# Nanobody mutations at the interface with YhbY

The target is the ribosome assembly RNA-binding protein YhbY from Gemmatimonadota.

Target sequence: MTTSPTTGKERAQLRAEANRLTATVHVGHQGADDSAVRSLDDVLRTQELVKVSLSKNAETNPKELARQLAVSTRSEVVQVIGRTATFYRHNPKLKRKDGVRPRV

Starting nanobody, numbered sequentially along the chain: QVQLQESGGGLVEAGGSLRLSCLGSGLTSSIDVVGWFRQAPGKEREFVASIPWSSGSTNYADSVKGRFTISRDNAKNTVYLQMSSLKPEDTAVYYCAGADDDDRLVWGQGTQVTVSS

Modelled complex:
């Protein structure tokens, strides 16, 4: 099963919501290793929009690192600012009471 | 239109090897990261491996470490998954996915791998 890509309008809305988030996942100097991927995947199971802090020691620029994490977790990069990245993954099992992205 | 196309699947005996290919085609030349996933009947699609464009760390699911190798030929815009020591549990449809310049995911159509005991 595949999820349709977000639209430009949806992404703008997600970026606005991302500005209110605190990073809840940290990705260490090893980058997108199994530990990082599992940590992000675990949070994405319960939250559709997740902000991650990225170690400054990673050799890969933040955007490329974020893209590797997104591919590895079947999510989309919403925003990369400095050393943070915000990811979105639709979860049809989640109820919308938690303020997760509406359909547009 | 951006497209990824898998090839190289087939039927193989346990212990055997296959190499899968993921070719980027269509209107894009800039897919920065490619990953491989698989989906067995009745299961959710699961991560297998990923490779960044420029530098770096390939990443593997624990279940395939030491048996699968992801690699890239940038001149051919192709990513490979070399699978060795195949087990019946590796039977699945294998998909490649990549992130485009707009940070959206692009998926291939899948290639079937069947490992007989």
């Amino acid at each position: 099963m595949t999820t349709s890509p977000t639209t430009g309008k949806e992404r703008a809305q997600l970026r606005a919501e991302a500005n209110r988030l605190t990073a809840t996942v940290h990705v260490g100097h090893q980058g997108a290793d199994d530990s990082a991927v599992r940590s992000l995947d675990d949070v994405l199971r319960t939250q559709e929009l997740v902000k991650v802090s990225l170690s400054k020691n990673a050799e890969t620029n933040p955007k490329e690192l974020a893209r590797q994490l997104a591919v590895s977790t079947r999510s989309e990069v919403v925003q990369v600012i400095g050393r943070t990245a915000t990811f979105y993954r639709h979860n049809p099992k989640l109820k919308r009471k938690d303020g997760v992205r509406p359909r547009v | 239109q951006v497209q990824l196309q898998e090839s190289g699947g087939g039927l193989v005996e346990a212990g055997g090897s296959l190499r899968l290919s993921c070719l980027g085609s269509g209107l894009t030349s800039s897919i920065d990261v490619v990953g491989w996933f698989r989906q067995a009947p009745g299961k959710e699609r699961e991560f297998v491996a990923s490779i960044p464009w420029s530098s770096g760390s390939t990443n593997y699911a624990d279940s395939v470490k030491g048996r699968f190798t992801i690699s890239r030929d940038n001149a051919k815009n192709t990513v490979y998954l070399q699978m060795s020591s195949l087990k019946p549990e590796d039977t699945a449809v294998y998909y490649c996915a990549g992130a485009d310049d707009d940070d959206r995911l692009v998926w291939g159509q899948g290639t079937q791998v069947t490992v007989s005991s």

All structures and binding changes described here are computed predictions, not measurements.

## Round 1: G98L and L105E

In the binder's CDR3, Gly98 grazes target Val71, while Leu105 rests against target Val71, Arg74 and Ser75. Binding is evaluated for G98L with L105E, which is predicted to hurt it severely. No reliable complex emerges, possibly because bulk and charge arrive beside the nonpolar Val71. The starting design remains the incumbent, the best so far.

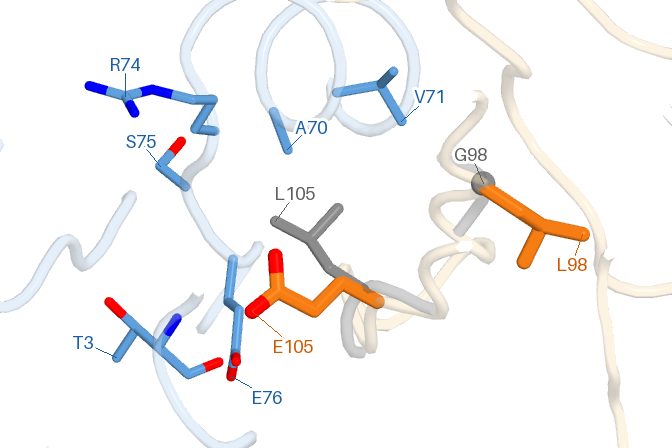
G98L and L105E overlaid on the starting pose near target Val71, Arg74 and Ser75, with old side chains gray, new ones orange and target residues blue. The close-ups each come from a single predicted structure, whose polar contacts are dashed; only those that persist from model to model count as bonds in the text.

## Round 2: G35V and A99E

Binder Gly35 (CDR1) and Ala99 (CDR3) both lightly touch target Val71. Together, G35V and A99E seem to diminish predicted affinity sharply and are discarded. The variant has no dependable pose, perhaps because larger side chains crowd that valine.

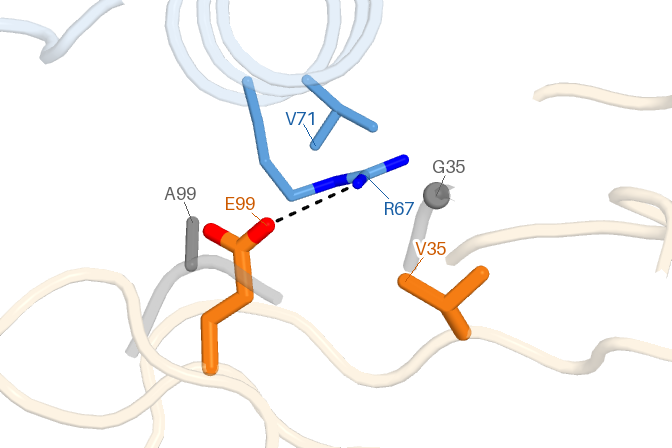
A99E and G35V with target Arg67 and Val71.

## Round 3: D32S and P52I

Binder Asp32 (CDR1) forms a salt bridge with target Arg67, and Pro52 (CDR2) lies against target Glu64 and Gln68. Once D32S and P52I are introduced, the nanobody becomes a tighter binder in the prediction and the new incumbent.

Ser32 hydrogen-bonds to Arg67 and Ile52 keeps the proline's partners, although binder Ser57 loses its backbone hydrogen bond to Gln68. Isoleucine may fit this helix surface better, but neither mutation is tested alone.

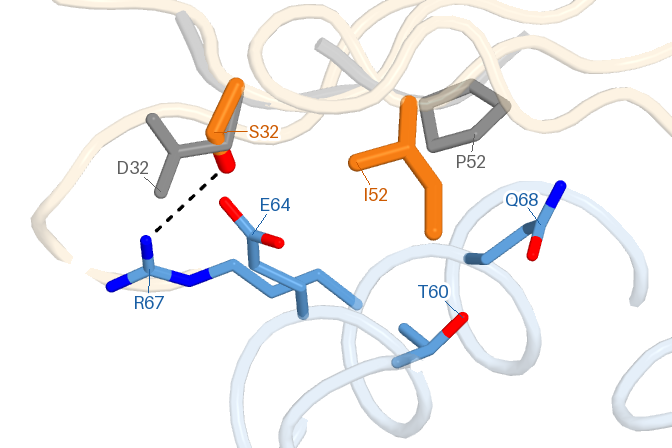
P52I and D32S with target Thr60, Glu64, Arg67 and Gln68.

## Round 4: S50P and D100T

Binder Ser50 (CDR2) hydrogen-bonds to target Gln68, and Asp100 (CDR3) brushes target Arg67. With S50P and D100T in place, predicted binding roughly matches the incumbent, which stays.

Pro50 exchanges the hydrogen bond for packing, and Thr100 remains peripheral. Binder Phe47 gains contact with target Asp34 and Val37 while binder Arg104 leaves target Pro5, so gains and losses may cancel.

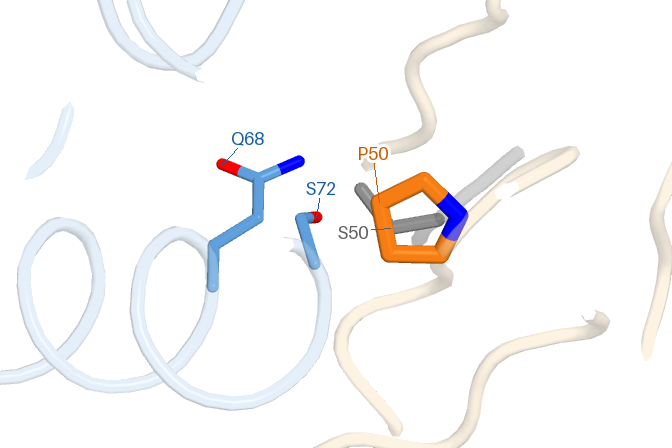
S50P with target Gln68 and Ser72.

## Round 5: D100R

D100R reverses the charge of binder Asp100, which only skims target Arg67. The mutation neither helps nor hurts predicted binding appreciably and is not kept. Arg100 is just as marginal a contact, which probably explains why its charge matters little.

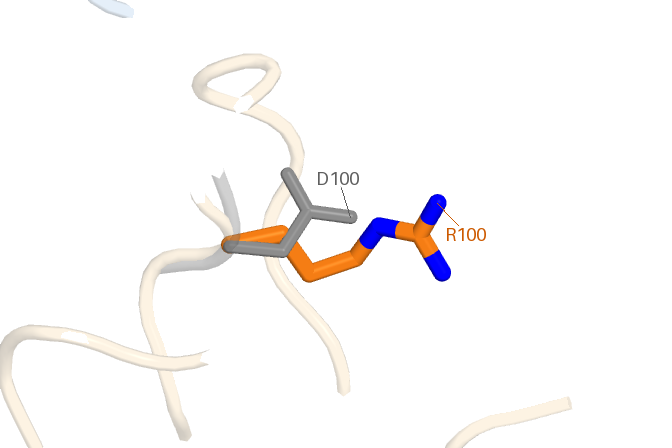
D100R, with no target residue close enough to be drawn.

## Round 6: L105P

Binder Leu105 sits against target Val71 and Arg74. L105P seems to lower modelled affinity and is rejected. Pro105 touches target Glu76 instead, suggesting that its short ring cannot cover the patch that leucine reaches.

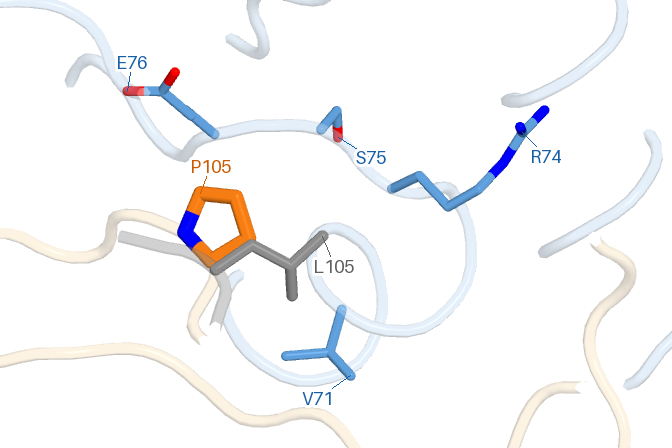
L105P with target Val71, Arg74, Ser75 and Glu76.

## Round 7: S32D, S50N and R104I

Binder Ser32 and Ser50 hydrogen-bond to target Arg67 and Gln68, respectively. Binder Arg104 (CDR3) lies on target Pro5, near the like-charged target Arg11. Once S32D, S50N and R104I are introduced, the nanobody is predicted to be a far weaker binder, and the incumbent stands.

No credible pose is available to explain the loss. The starting design accommodates Asp32, so suspicion leans toward the other mutations.

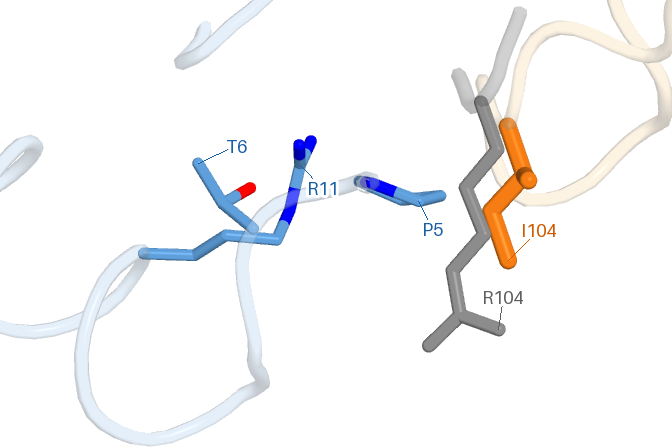
R104I with target Pro5, Thr6 and Arg11.

## Round 8: S55N, D100R and D103G

Binder Ser55 (CDR2) has no stable target contact, and Asp100 grazes target Arg67. Binder Asp103 (CDR3) forms a salt bridge with Arg67 and touches target Val77. With S55N, D100R and D103G in place, the binder outperforms the incumbent in the prediction and replaces it.

Gly103 makes a backbone-to-backbone hydrogen bond with Val77, on a target strand. Binder Arg104 gains packing on target Arg11 and Glu76, while binder Asn59 loses packing on target Ala32 and Asp33. Asn55 and Arg100 remain peripheral. Glycine may let the loop approach the strand, although D103G is never isolated.

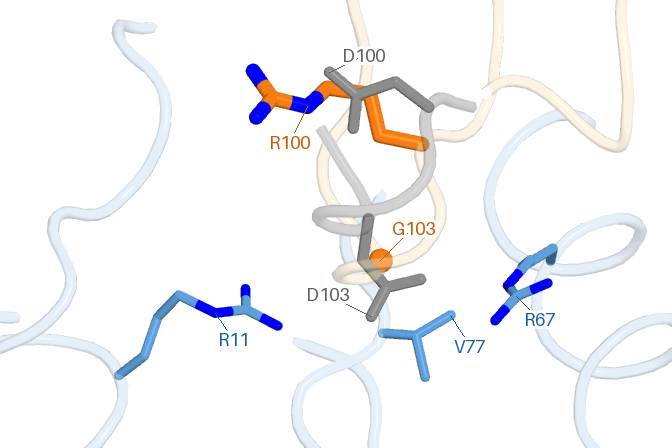
D103G and D100R with target Arg11, Arg67 and Val77.

## Round 9: N59Y and D102V

Binder Asn59 (CDR2) hydrogen-bonds to the backbone of target Ala32, and the backbone of binder Asp102 (CDR3) bonds to target Arg11. N59Y with D102V is computed to hurt binding badly, and both are dropped.

Tyr59 lies against target Asp33, Asp34 and Val37 and hydrogen-bonds to Asp34, but Val102 merely brushes target Val77 and Val78. Hydrogen bonds from binder Asp101 to target Arg67 and from binder Arg104 to target Thr6 also disappear. A dislodged CDR3 may outweigh the tyrosine's new contacts.

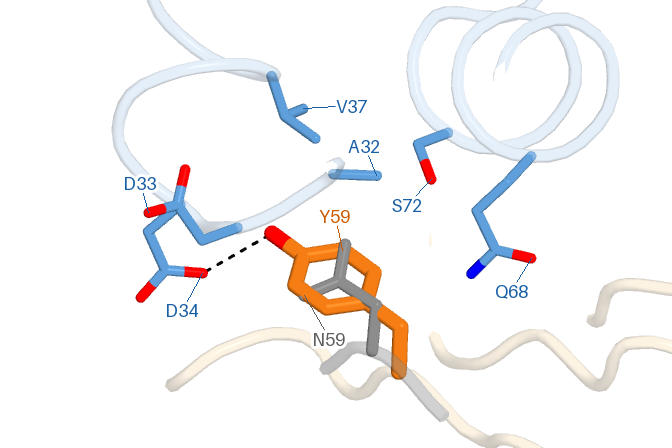
N59Y with target Ala32, Asp33, Asp34 and Val37.

## Round 10: D101E

Binder Asp101 (CDR3) holds target Arg67 through a backbone hydrogen bond and a salt bridge. D101E seems to leave predicted affinity intact, so the incumbent is unchanged. Glu101 keeps the backbone bond and trades the salt bridge for packing, suggesting that the ion pair is dispensable.

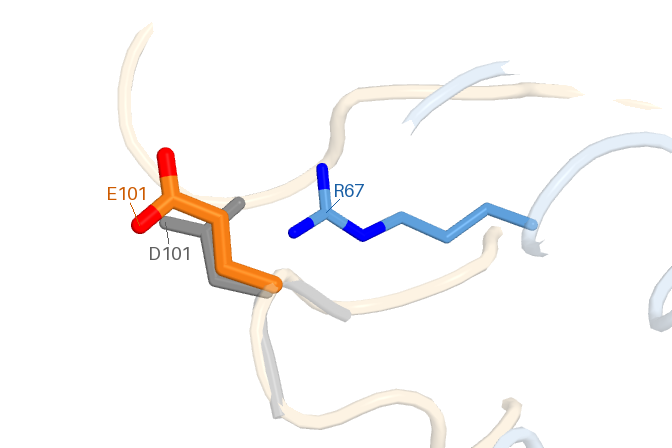
D101E with target Arg67.

## Round 11: D101E, D102G and G103A

The backbones of binder Asp101, Asp102 and Gly103 hydrogen-bond to target Arg67, Arg11 and Val77, respectively, and Asp101 adds its salt bridge. Once D101E, D102G and G103A are introduced, the nanobody is expected to bind much more weakly, and the variant is set aside.

The model yields no trustworthy pose. Since D101E alone is neutral, the mutations at 102 and 103 are the likelier cause, perhaps by reshaping the loop.

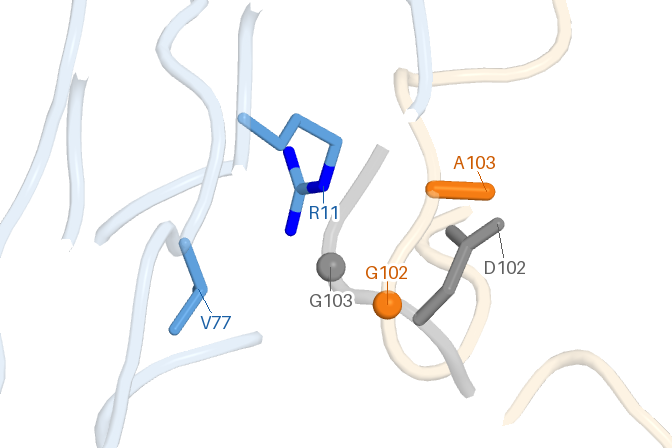
G103A and D102G overlaid on the incumbent's pose near target Arg11 and Val77.

## Round 12: S50T, D101F and G103N

Binder Ser50 now lightly touches target Gln68, Val71 and Ser72, while Asp101 engages target Arg67 and Gly103 pairs with target Val77. With S50T, D101F and G103N in place, the binder about matches the incumbent in predicted binding and does not replace it.

Thr50 hydrogen-bonds to Gln68, Phe101 preserves the backbone bond to Arg67, and Asn103 bonds to Arg67 while resting on Val77. These and other new contacts may offset the loosening of binder Asp102 and Arg104 from target Arg11. Glycine is apparently not obligatory at 103.

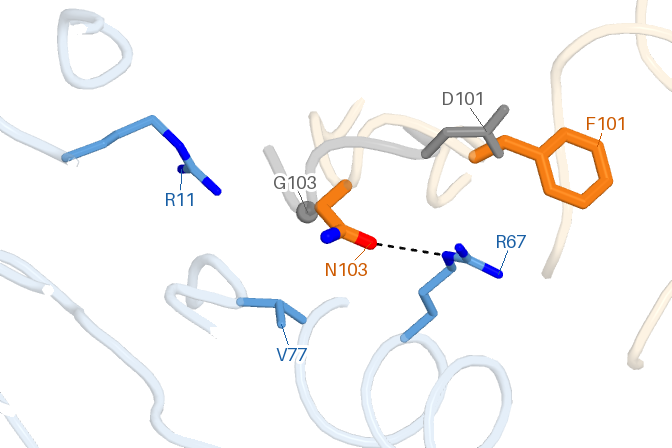
G103N and D101F with target Arg11, Arg67 and Val77.

## Round 13: V33A

Binder Val33 (CDR1) presses against Arg67, Gln68 and Val71 on a target helix. Binding is evaluated for V33A, which is predicted to help, and the variant becomes the incumbent.

Ala33 retains Arg67 and Gln68 but releases Val71. In CDR2, Ser50 gains a hydrogen bond to target Ser72, Ile52 reaches target Thr60, and Asn59 regains target Asp33. The smaller side chain plausibly lets the neighboring loop settle closer.

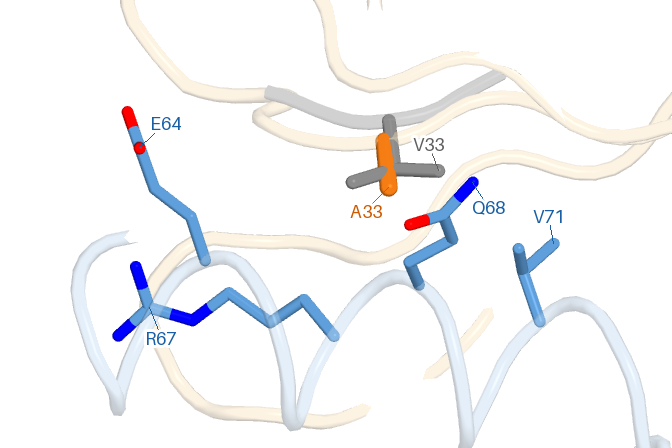
V33A with target Glu64, Arg67, Gln68 and Val71.

## Round 14: L105P

In this background, binder Leu105 covers target Val71, Arg74 and Ser75. L105P seems to diminish computed affinity and is not retained. Pro105 shifts to target Pro5 and Glu76, while binder Arg104 loses Glu76 and binder Asn59 loses its bond to the target Asp34 backbone. As in round 6, vacating the leucine's patch is the likely cost.

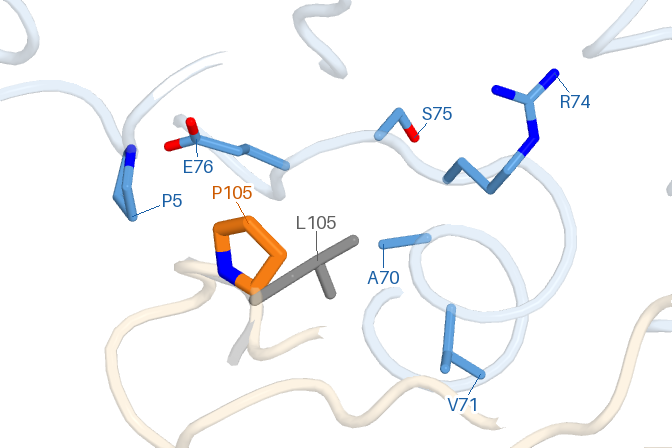
L105P with target Pro5, Val71, Arg74, Ser75 and Glu76.

## Round 15: R104P

Binder Arg104 hydrogen-bonds to the backbone of target Thr6 and lies against target Glu76 and the like-charged Arg11. Once R104P is introduced, the nanobody becomes a much weaker binder in the prediction, so arginine stays.

Pro104 touches target Pro5 and Glu76 but cannot donate a hydrogen bond. Binder Asp101 and Asp102 lose their backbone bonds to target Arg67 and Arg11, and Leu105 leaves target Ser75. The rigid ring probably distorts the surrounding loop.

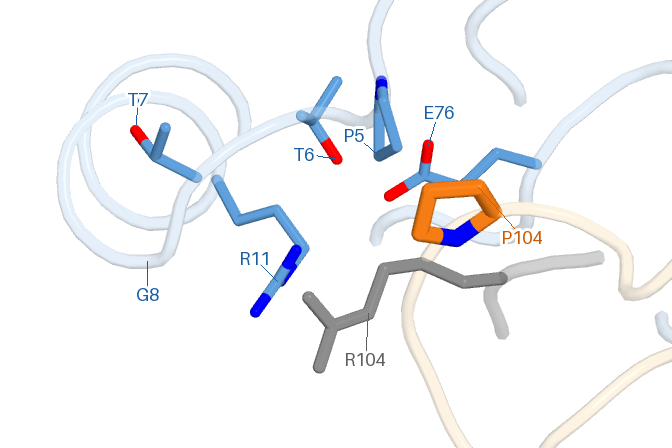
R104P with target Pro5, Thr6, Arg11 and Glu76.

## Round 16: D101E and R104P

Binder Asp101 grips target Arg67, and Arg104 spans target Thr6, Arg11 and Glu76. With D101E and R104P in place, predicted binding falls far below the incumbent, which is kept.

Glu101 only packs against Arg67, Pro104 again meets target Pro5 and Glu76, and binder Asp102 loses its bond to Arg11. A new salt bridge from binder Lys65 to target Asp34 and a backbone bond from binder Arg100 to Arg67 do not compensate. Rounds 10 and 15 point to the proline as the cause.

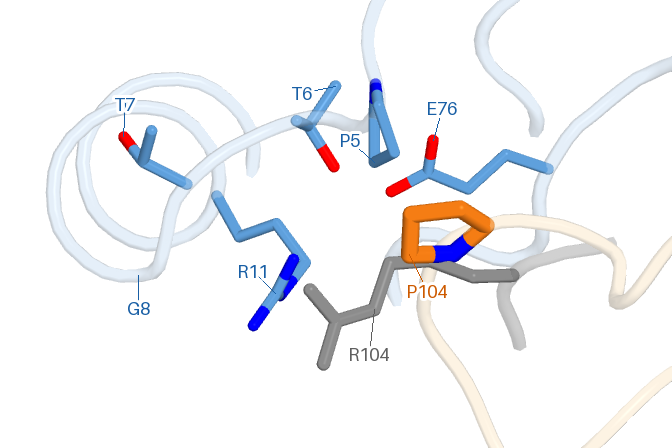
R104P with target Pro5, Thr6, Arg11 and Glu76.

## Round 17: T28G and L105P

Binder Thr28 (CDR1) has no lasting target contact, whereas Leu105 lies on target Val71, Arg74 and Ser75. T28G with L105P is predicted to hurt binding, and neither is adopted. Gly28 stays clear of the target and Pro105 again moves to target Pro5 and Glu76, so L105P probably accounts for the decline.

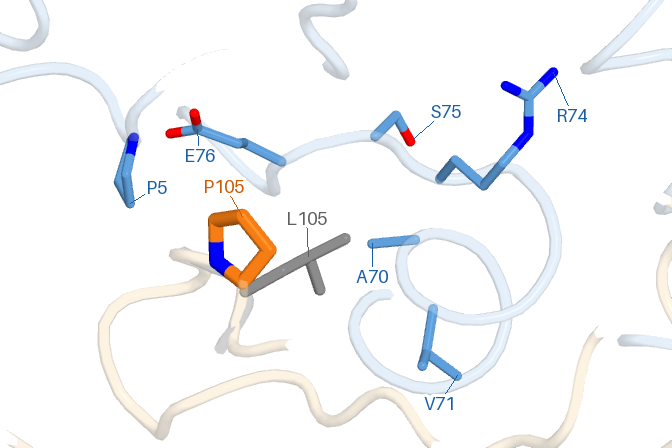
L105P with target Pro5, Val71, Arg74, Ser75 and Glu76.

## Final design and what the predictions favor

The best design is the round 13 variant, carrying D32S, V33A, P52I, S55N, D100R and D103G. It has a confidently modelled interface and is predicted to bind far better than the starting nanobody.

Final sequence: QVQLQESGGGLVEAGGSLRLSCLGSGLTSSISAVGWFRQAPGKEREFVASIIWSNGSTNYADSVKGRFTISRDNAKNTVYLQMSSLKPEDTAVYYCAGARDDGRLVWGQGTQVTVSS

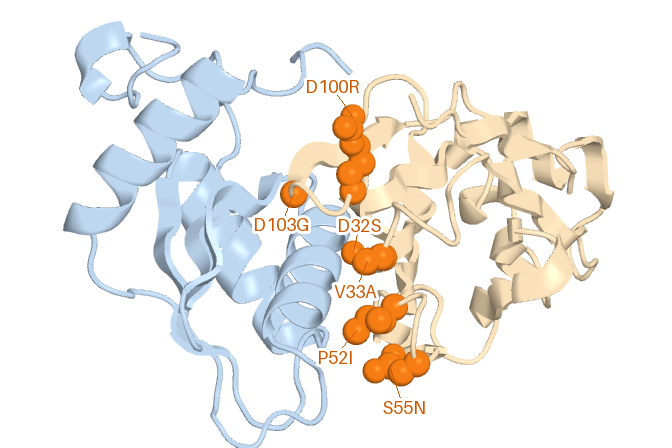
The final complex, with the target pale blue, the binder pale orange and side chains that differ from the start as orange spheres.

Along the target helix from Glu64 to Ser72, the predictions favor a close fit, with alanine at binder position 33. Binder Ile52 packs against this helix, and Ser50 and Ser54 supply hydrogen bonds. Around target Val71 and Arg74 they favor nonpolar cover from Leu105, supported by framework Phe37 and Trp107, which are never varied.

CDR3 appears to depend more on backbone geometry than on salt bridges, with binder Asp101, Asp102 and Gly103 bonding to target Arg67, Arg11 and Val77. Positions 100 and 101 tolerate varied side chains, while position 104 favors arginine, which reaches target Thr6 and Glu76. The predictions argue against proline at 104 or 105. More tentatively, since these mutations occur only in combinations, they disfavor replacing Asp102 or adding bulk at 35, 98 and 99 beside target Val71.